# Nanobody mutations against a VapC family toxin

Target, a type II toxin-antitoxin system VapC family toxin from Actinomycetota: MSAVYVVDAGAAVALARQWHDVDGDRFELFAPTLLRSQVLALLRREAATQGGDPATLLELAQSACRLPRRLLGDAVLRQTAWNLALSNEWESTYDAEYIALTQLHGTALVATDPDLRARAEGLVDVCSVADLIAP

Starting nanobody, numbered sequentially along the chain: EVQLQESGGGLVQAGGSLRLSCAASGRTFSTDPMGWFRQAPGKEREFVAEIFGSGSTTYYADSVKGRFTISRDNAKNTVYLQMNSLKPEDTAVYYCAAFDFGSRLRNYWGQGTQVTVSS

Here is the predicted structure of the unmutated complex.
């Protein structure tokens, strides 16, 4: 049975760029449905600030959103994320969705966003994209 | 069974051109990235070029920019590498690769085709 990892938007984009190093026989990827919006926003911001071709970055965004085997947004996830944000006094549930999904289904969270990584410390195991794709 | 079959390799003089082809069978890759990698004797396999499903999103290694052009024909499930201004350092086994973003998240690799550039 393959290990399940939860990926944030930056990790999904990084993996899509490094598709030749991804081995889906070793692991499965999950994410909240929120991932779609955050990947799109991340790459739109990259296009606006760094001058990359918008059509190219949109295609990369679409590829990154195809990496998770499951995108989850059910009532259990939403309630778990709400409770997590409440108990940690976070004003937003967005990071909580990634952390909650990892608590419910994941071996570890693969995150590149520093704020998400910091919030996840002590709540779930956190690893890097490099750890995930290492031989 | 998914298979990638390279062709078009061979011996060519420096400054010459070759066109590699890679035909995929067993699965349609029209929405997936395909690419070319190479491995020279005693060296690690290195990235050469890649192309995403649209055919307009391409990336190249610095060592080949301006000389190599990747393209694809989705109707034929085939990716191409046009190699111009070839140099002896381009000598390598060239491998085609494709990635299944669908249900498997799996790379598929061809058997490789030898390209030898003589001075």
């Amino acid at each position: 049975m393959s290990a399940v990892y939860v990926v944030d938007a930056g990790a999904a984009v990084a993996l899509a760029r490094q598709w030749h190093d991804v081995d889906g026989d070793r692991f499965e990827l999950f994410a909240p449905t929120l991932l779609r919006s955050q990947v799109l926003a991340l790459l739109r911001r990259e296009a606006a600030t760094q001058g990359g071709d918008p059509a190219t970055l949109l295609e990369l965004a679409q590829s990154a959103c195809r990496l998770p085997r499951r995108l989850l947004g059910d009532a259990v996830l939403r309630q778990t994320a709400w409770n997590l944000a409440l108990s940690n006094e976070w004003e937003s549930t967005y990071d909580a969705e990634y952390i909650a999904l990892t608590q419910l289904h994941g071996t570890a969270l693969v995150a590149t966003d520093p704020d998400l990584r910091a919030r996840a410390e002590g709540l779930v195991d956190v690893c890097s994209v490099a750890d995930l794709i290492a031989p | 069974e998914v298979q990638l079959q390279e062709s078009g390799g061979g011996l060519v003089q420096a400054g010459g051109s070759l066109r590699l082809s890679c035909a995929a069978s067993g699965r349609t890759f029209s929405t997936d990235p395909m690419g070319w990698f190479r491995q020279a004797p005693g060296k690690e396999r290195e990235f050469v070029a890649e192309i995403f499903g649209s055919g307009s999103t391409t990336y190249y290694a610095d060592s080949v920019k301006g000389r190599f052009t990747i393209s694809r024909d989705n109707a034929k499930n085939t990716v191409y590498l046009q190699m111009n201004s070839l140099k002896p350092e381009d000598t390598a086994v060239y491998y085609c690769a494709a990635f299944d973003f669908g249900s498997r998240l799996r790379n598929y690799w061809g058997q490789g085709t030898q390209v030898t550039v003589s001075s």

All structures and binding changes were predicted computationally, not measured in the laboratory.

## Trial 1

The takeaway for F to M at position 99 was that predicted binding deteriorated. In CDR3, F99 had rested against target W19, V22 and L67. Methionine reached only the first two, so losing L67 was a plausible cause.

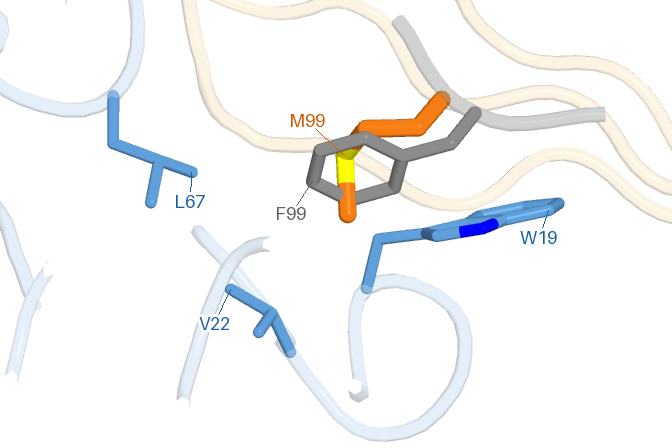
F to M at position 99, with the old side chain gray, the new one orange and target W19, V22 and L67 blue. In every panel, a dashed line is a polar contact in that particular model; the discussion ignores those that don't recur across predictions.

## Trial 2

With P to Q at position 33, the modelled complex seemed about as tightly bound. This CDR1 residue kept touching target W19 and added hydrogen bonds to target S63 and the A16 backbone. Binder F101 lost contact with A16, possibly offsetting those gains, and proline was retained.

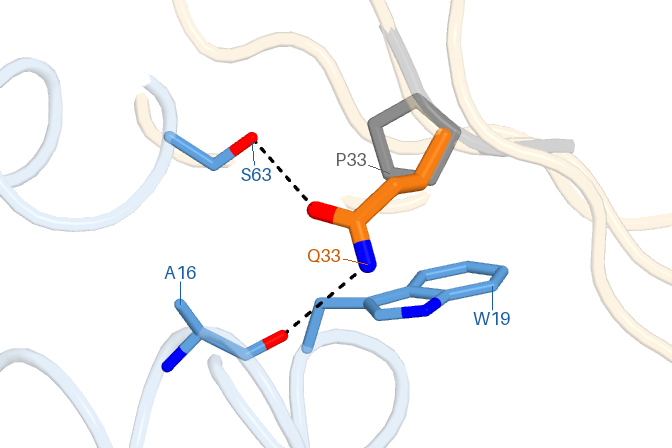
P to Q at position 33, with target A16, W19 and S63.

## Trial 3

In the prediction, N to W at position 107 appeared to compromise binding severely. The CDR3 asparagine had hydrogen-bonded to the backbone of target W19, H20 and V22. The variant could not be placed reliably, so crowding by the bulky indole remained a conjecture.

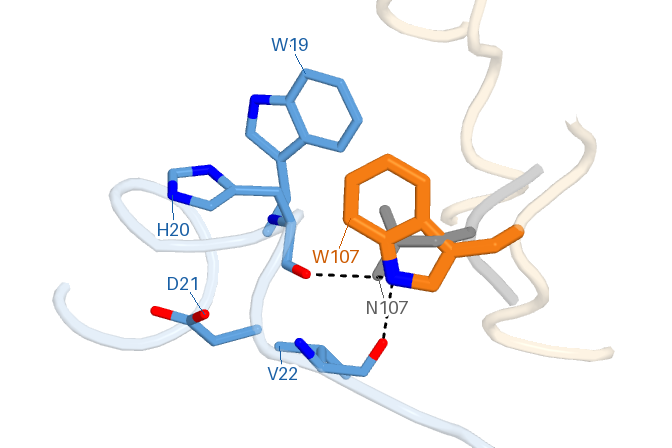
N to W at position 107, with target W19, H20, D21 and V22.

## Trial 4

Given P to V at position 33 and R to Y at position 106, the binder was expected to bind far worse. P33 had leaned on target W19, while R106 in CDR3 only grazed target D25. No dependable pose emerged, and neither mutation could be blamed individually.

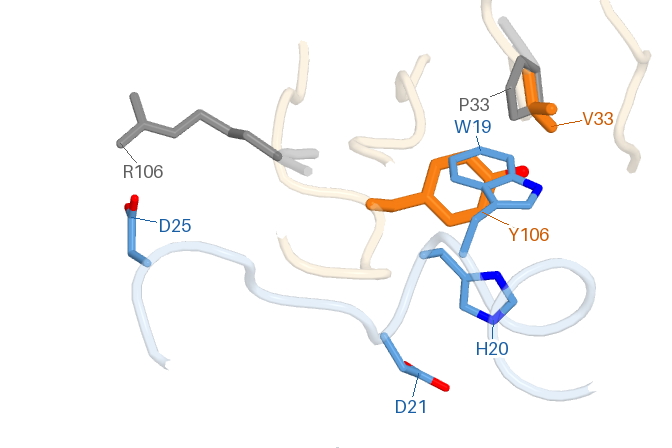
P to V at position 33 and R to Y at position 106, overlaid on the earlier pose with target W19, H20 and D25.

## Trial 5

For F to L at position 99, the result was weaker predicted binding. Like methionine, leucine kept target W19 and V22 but fell short of L67, again suggesting that the ring's reach mattered in this background.

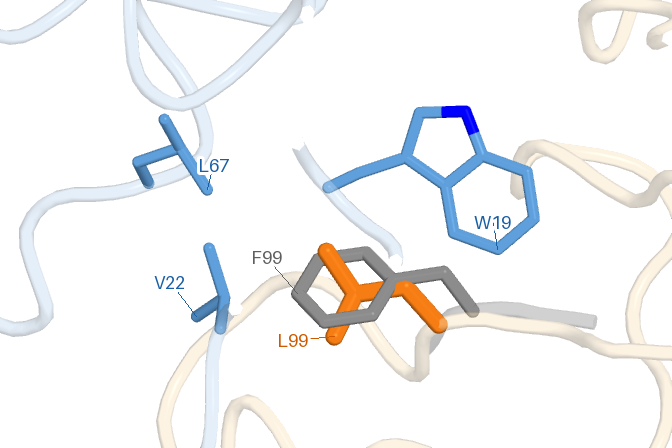
F to L at position 99, with target W19, V22 and L67.

## Trial 6

With S to M at position 56, the modelled complex seemed more tightly bound, and the variant became the current lead. Neither residue at this CDR2 position touched the target consistently, so the contacts did not explain the gain.

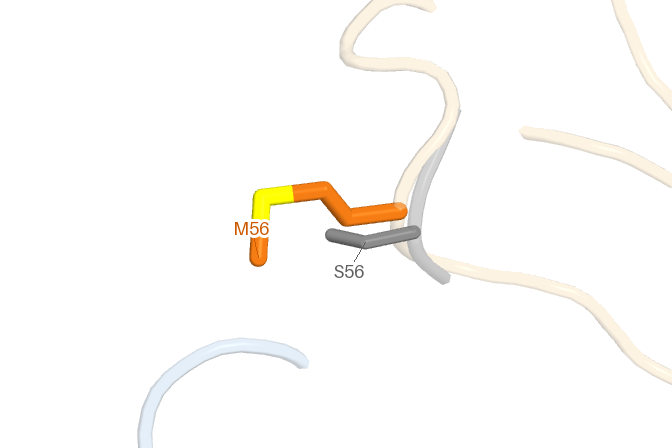
S to M at position 56, with no target residue close enough to draw.

## Trial 7

Computationally, T to Y at position 57 appeared neutral, and it was not kept. The CDR2 threonine had touched target T56 and hydrogen-bonded to target E59. Tyrosine preserved both interactions, bonding through its backbone, which may explain why the larger residue was tolerated.

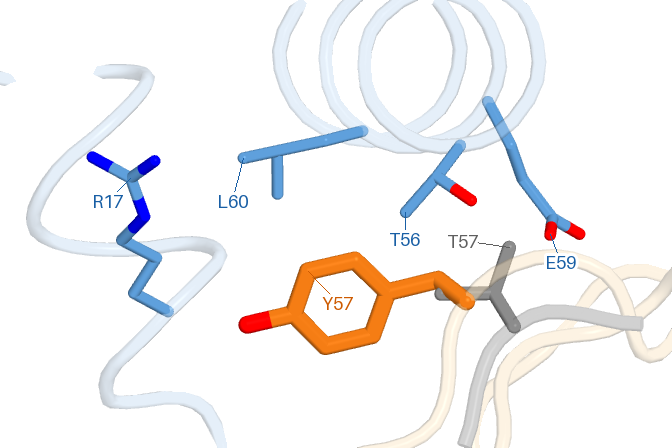
T to Y at position 57, with target R17, T56, E59 and L60.

## Trial 8

Given L to V at position 105, the binder was expected to bind worse. This CDR3 residue kept its backbone hydrogen bond with target G24 and its contact with target L67. The shorter valine missed target L29, probably leaving that hydrophobic patch less well filled.

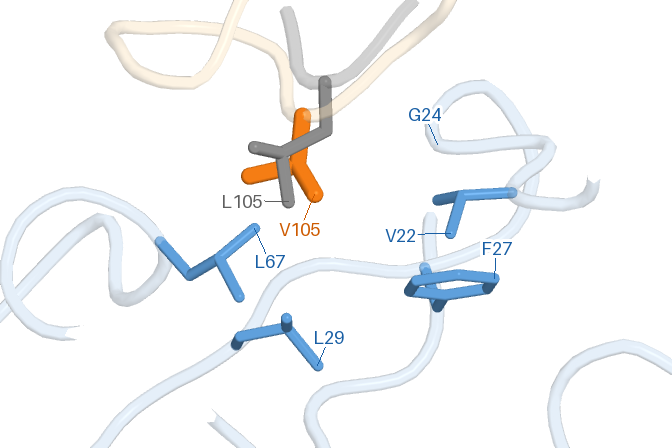
L to V at position 105, with target G24, L29 and L67.

## Trial 9

The finding for L to I at position 105 was a decline in predicted binding. Isoleucine also held target G24 and L67 but lost L29. Since it matches leucine in size, the likely problem was shape: like valine, it branches next to the backbone.

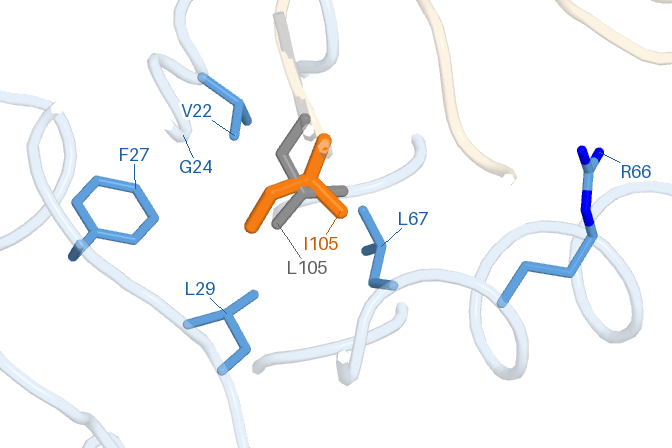
L to I at position 105, with target G24, L29 and L67.

## Trial 10

With F to L at position 52 and F to K at position 99, the modelled complex seemed far more loosely bound. F52 in CDR2 had touched target E59, and F99 had sat among target W19, V22 and L67. A charge in that nonpolar cluster could be costly, but the pose was uncertain and the two effects were not separated.

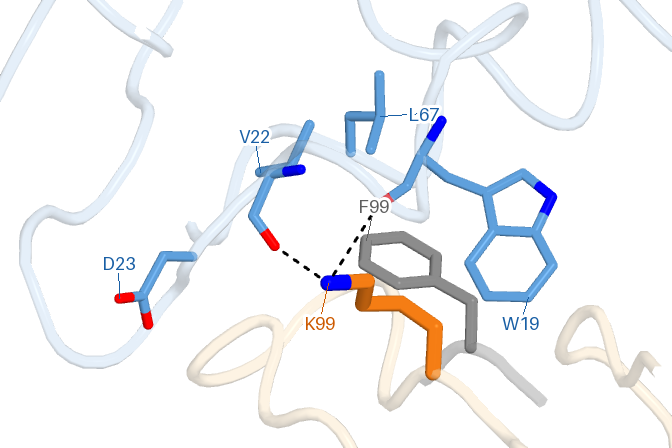
F to K at position 99, with target W19, V22, D23 and L67.

## Trial 11

In the model, T to V at position 57 appeared to weaken binding sharply. Valine, with a methyl in place of threonine's hydroxyl, touched target T56 and E59 but made no hydrogen bond to E59. Threonine and tyrosine had both made one, suggesting that this bond mattered. Binder E50 also lost its packing against target W19.

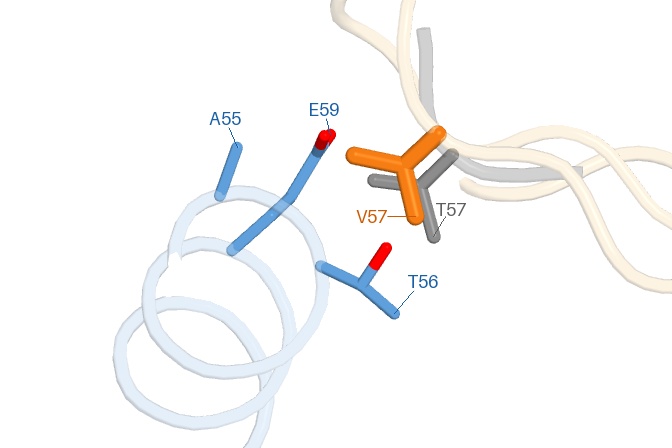
T to V at position 57, with target A55, T56 and E59.

## Trial 12

Given N to L at position 107, the binder was expected to bind better, and it became the current lead. Leucine gave up asparagine's hydrogen bonds to the target backbone but still lay against target W19 and H20, while binder F52 gained contact with target S63. A moderately sized nonpolar side chain may suit those rings while costing less than an amide to remove from water.

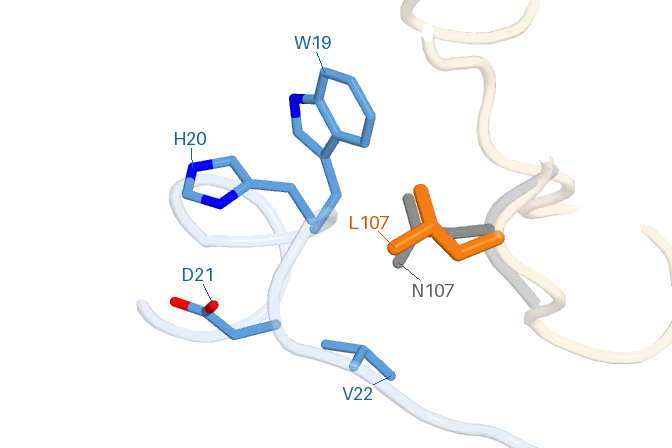
N to L at position 107, with target W19, H20, D21 and V22.

## Trial 13

For F to M at position 52 with L to M at position 107, the outcome was a large drop in predicted binding. M107 kept target W19 and H20, whereas M52 held target E59 but lost L60 and S63. Binder A97 also parted from W19. The contacts pointed toward position 52, although neither mutation was tested alone.

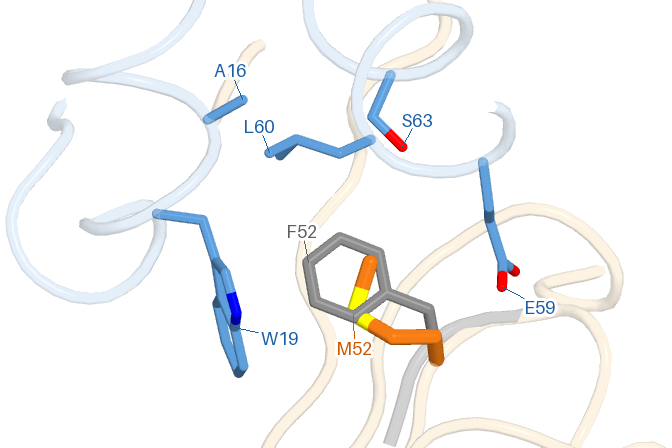
F to M at position 52, with target E59, L60 and S63.

## Trial 14

With T to Y at position 57 and F to L at position 99, the modelled complex seemed more tightly bound, and both mutations entered the current lead. Y57 spread across target T56, E59 and L60, with its backbone hydrogen-bonded to E59. Binder F52 gained target A16 and W19, and binder T31 settled against target R66.

Earlier, these mutations had been neutral and unfavorable, respectively. By now, however, F99 no longer touched target L67, so leucine could keep W19 and V22 without giving up a contact. The gain may have reflected the changed background, the pairing or both.

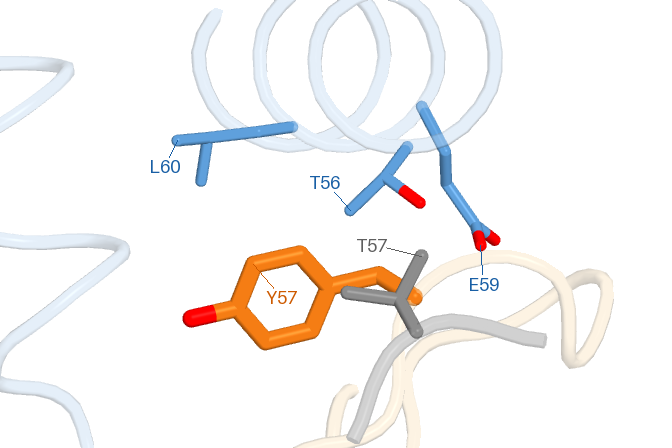
T to Y at position 57, with target T56, E59 and L60.

## Trial 15

By prediction, F to L at position 52 appeared to compromise binding. Phenylalanine had spanned target A16, W19, E59, L60 and S63, whereas leucine reached only E59 and L60. Binder F101 also lost A16 and W19. The broad ring probably bridged these two helical stretches and supported neighboring contacts.

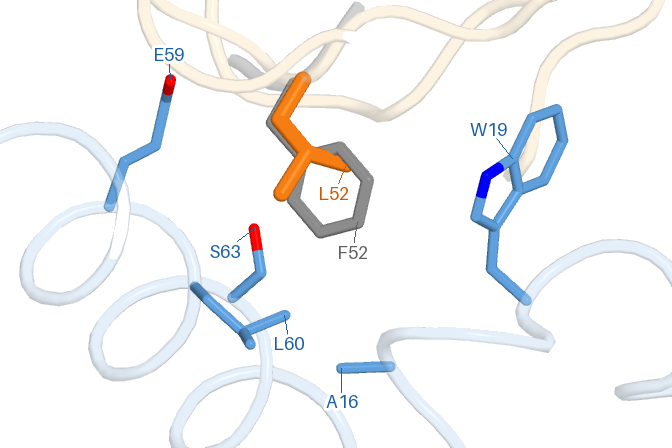
F to L at position 52, with target A16, W19, E59, L60 and S63.

## Trial 16

Given T to D at position 31 and F to L at position 52, the binder was expected to bind worse. D31 in CDR1 replaced a hydrogen bond to target R66 with a salt bridge, but binder G102 lost its backbone bond to that arginine. L52 again missed target A16, W19 and S63, and the new charge pair apparently did not compensate.

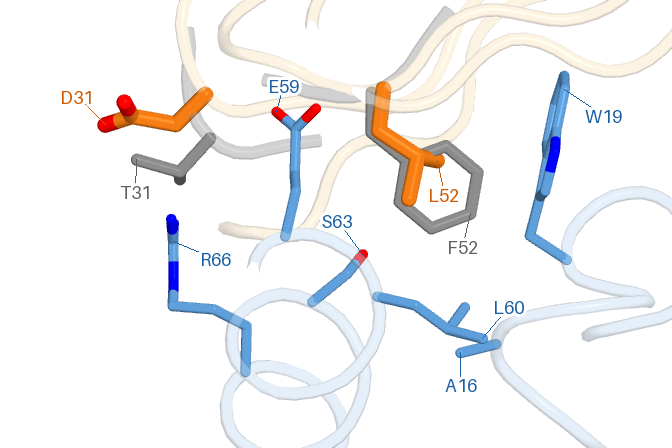
T to D at position 31 and F to L at position 52, with target W19, E59, L60, S63 and R66.

## Final design and target preferences

The best design, from trial 14, was predicted to bind far better than the start, with a confidently modelled interface. It carried S to M at position 56, T to Y at position 57, F to L at position 99 and N to L at position 107.

Final sequence: EVQLQESGGGLVQAGGSLRLSCAASGRTFSTDPMGWFRQAPGKEREFVAEIFGSGMYTYYADSVKGRFTISRDNAKNTVYLQMNSLKPEDTAVYYCAALDFGSRLRLYWGQGTQVTVSS

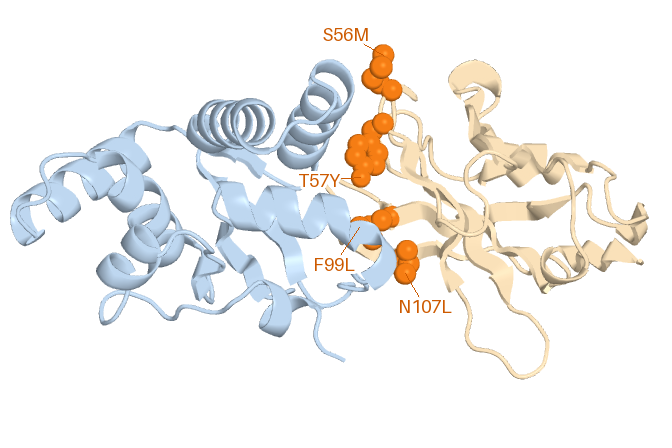
The final complex, with the target pale blue, the binder pale orange and the mutated side chains as orange spheres.

The predictions favored largely nonpolar packing around target W19, supplied by binder P33, F52, A97, L99, F101 and L107. Shape mattered: phenylalanine was preferred at position 52, leucine at 105 for reaching target L29, and leucine at 107. Position 99 favored phenylalanine initially and accepted leucine in the later background alongside Y57.

They also favored hydrogen bonds from CDR2 to target E59, made in the final model by G53, S54, Y57 and M56, which by then also touched target A55. Position 57 suited threonine or tyrosine, both of which kept such a bond.

The predictions disfavored valine at binder position 57, leucine at 52, methionine at 99, valine or isoleucine at 105, and tryptophan at 107. Methionine at 52 and lysine at 99 were suspect too, though tested only alongside other mutations.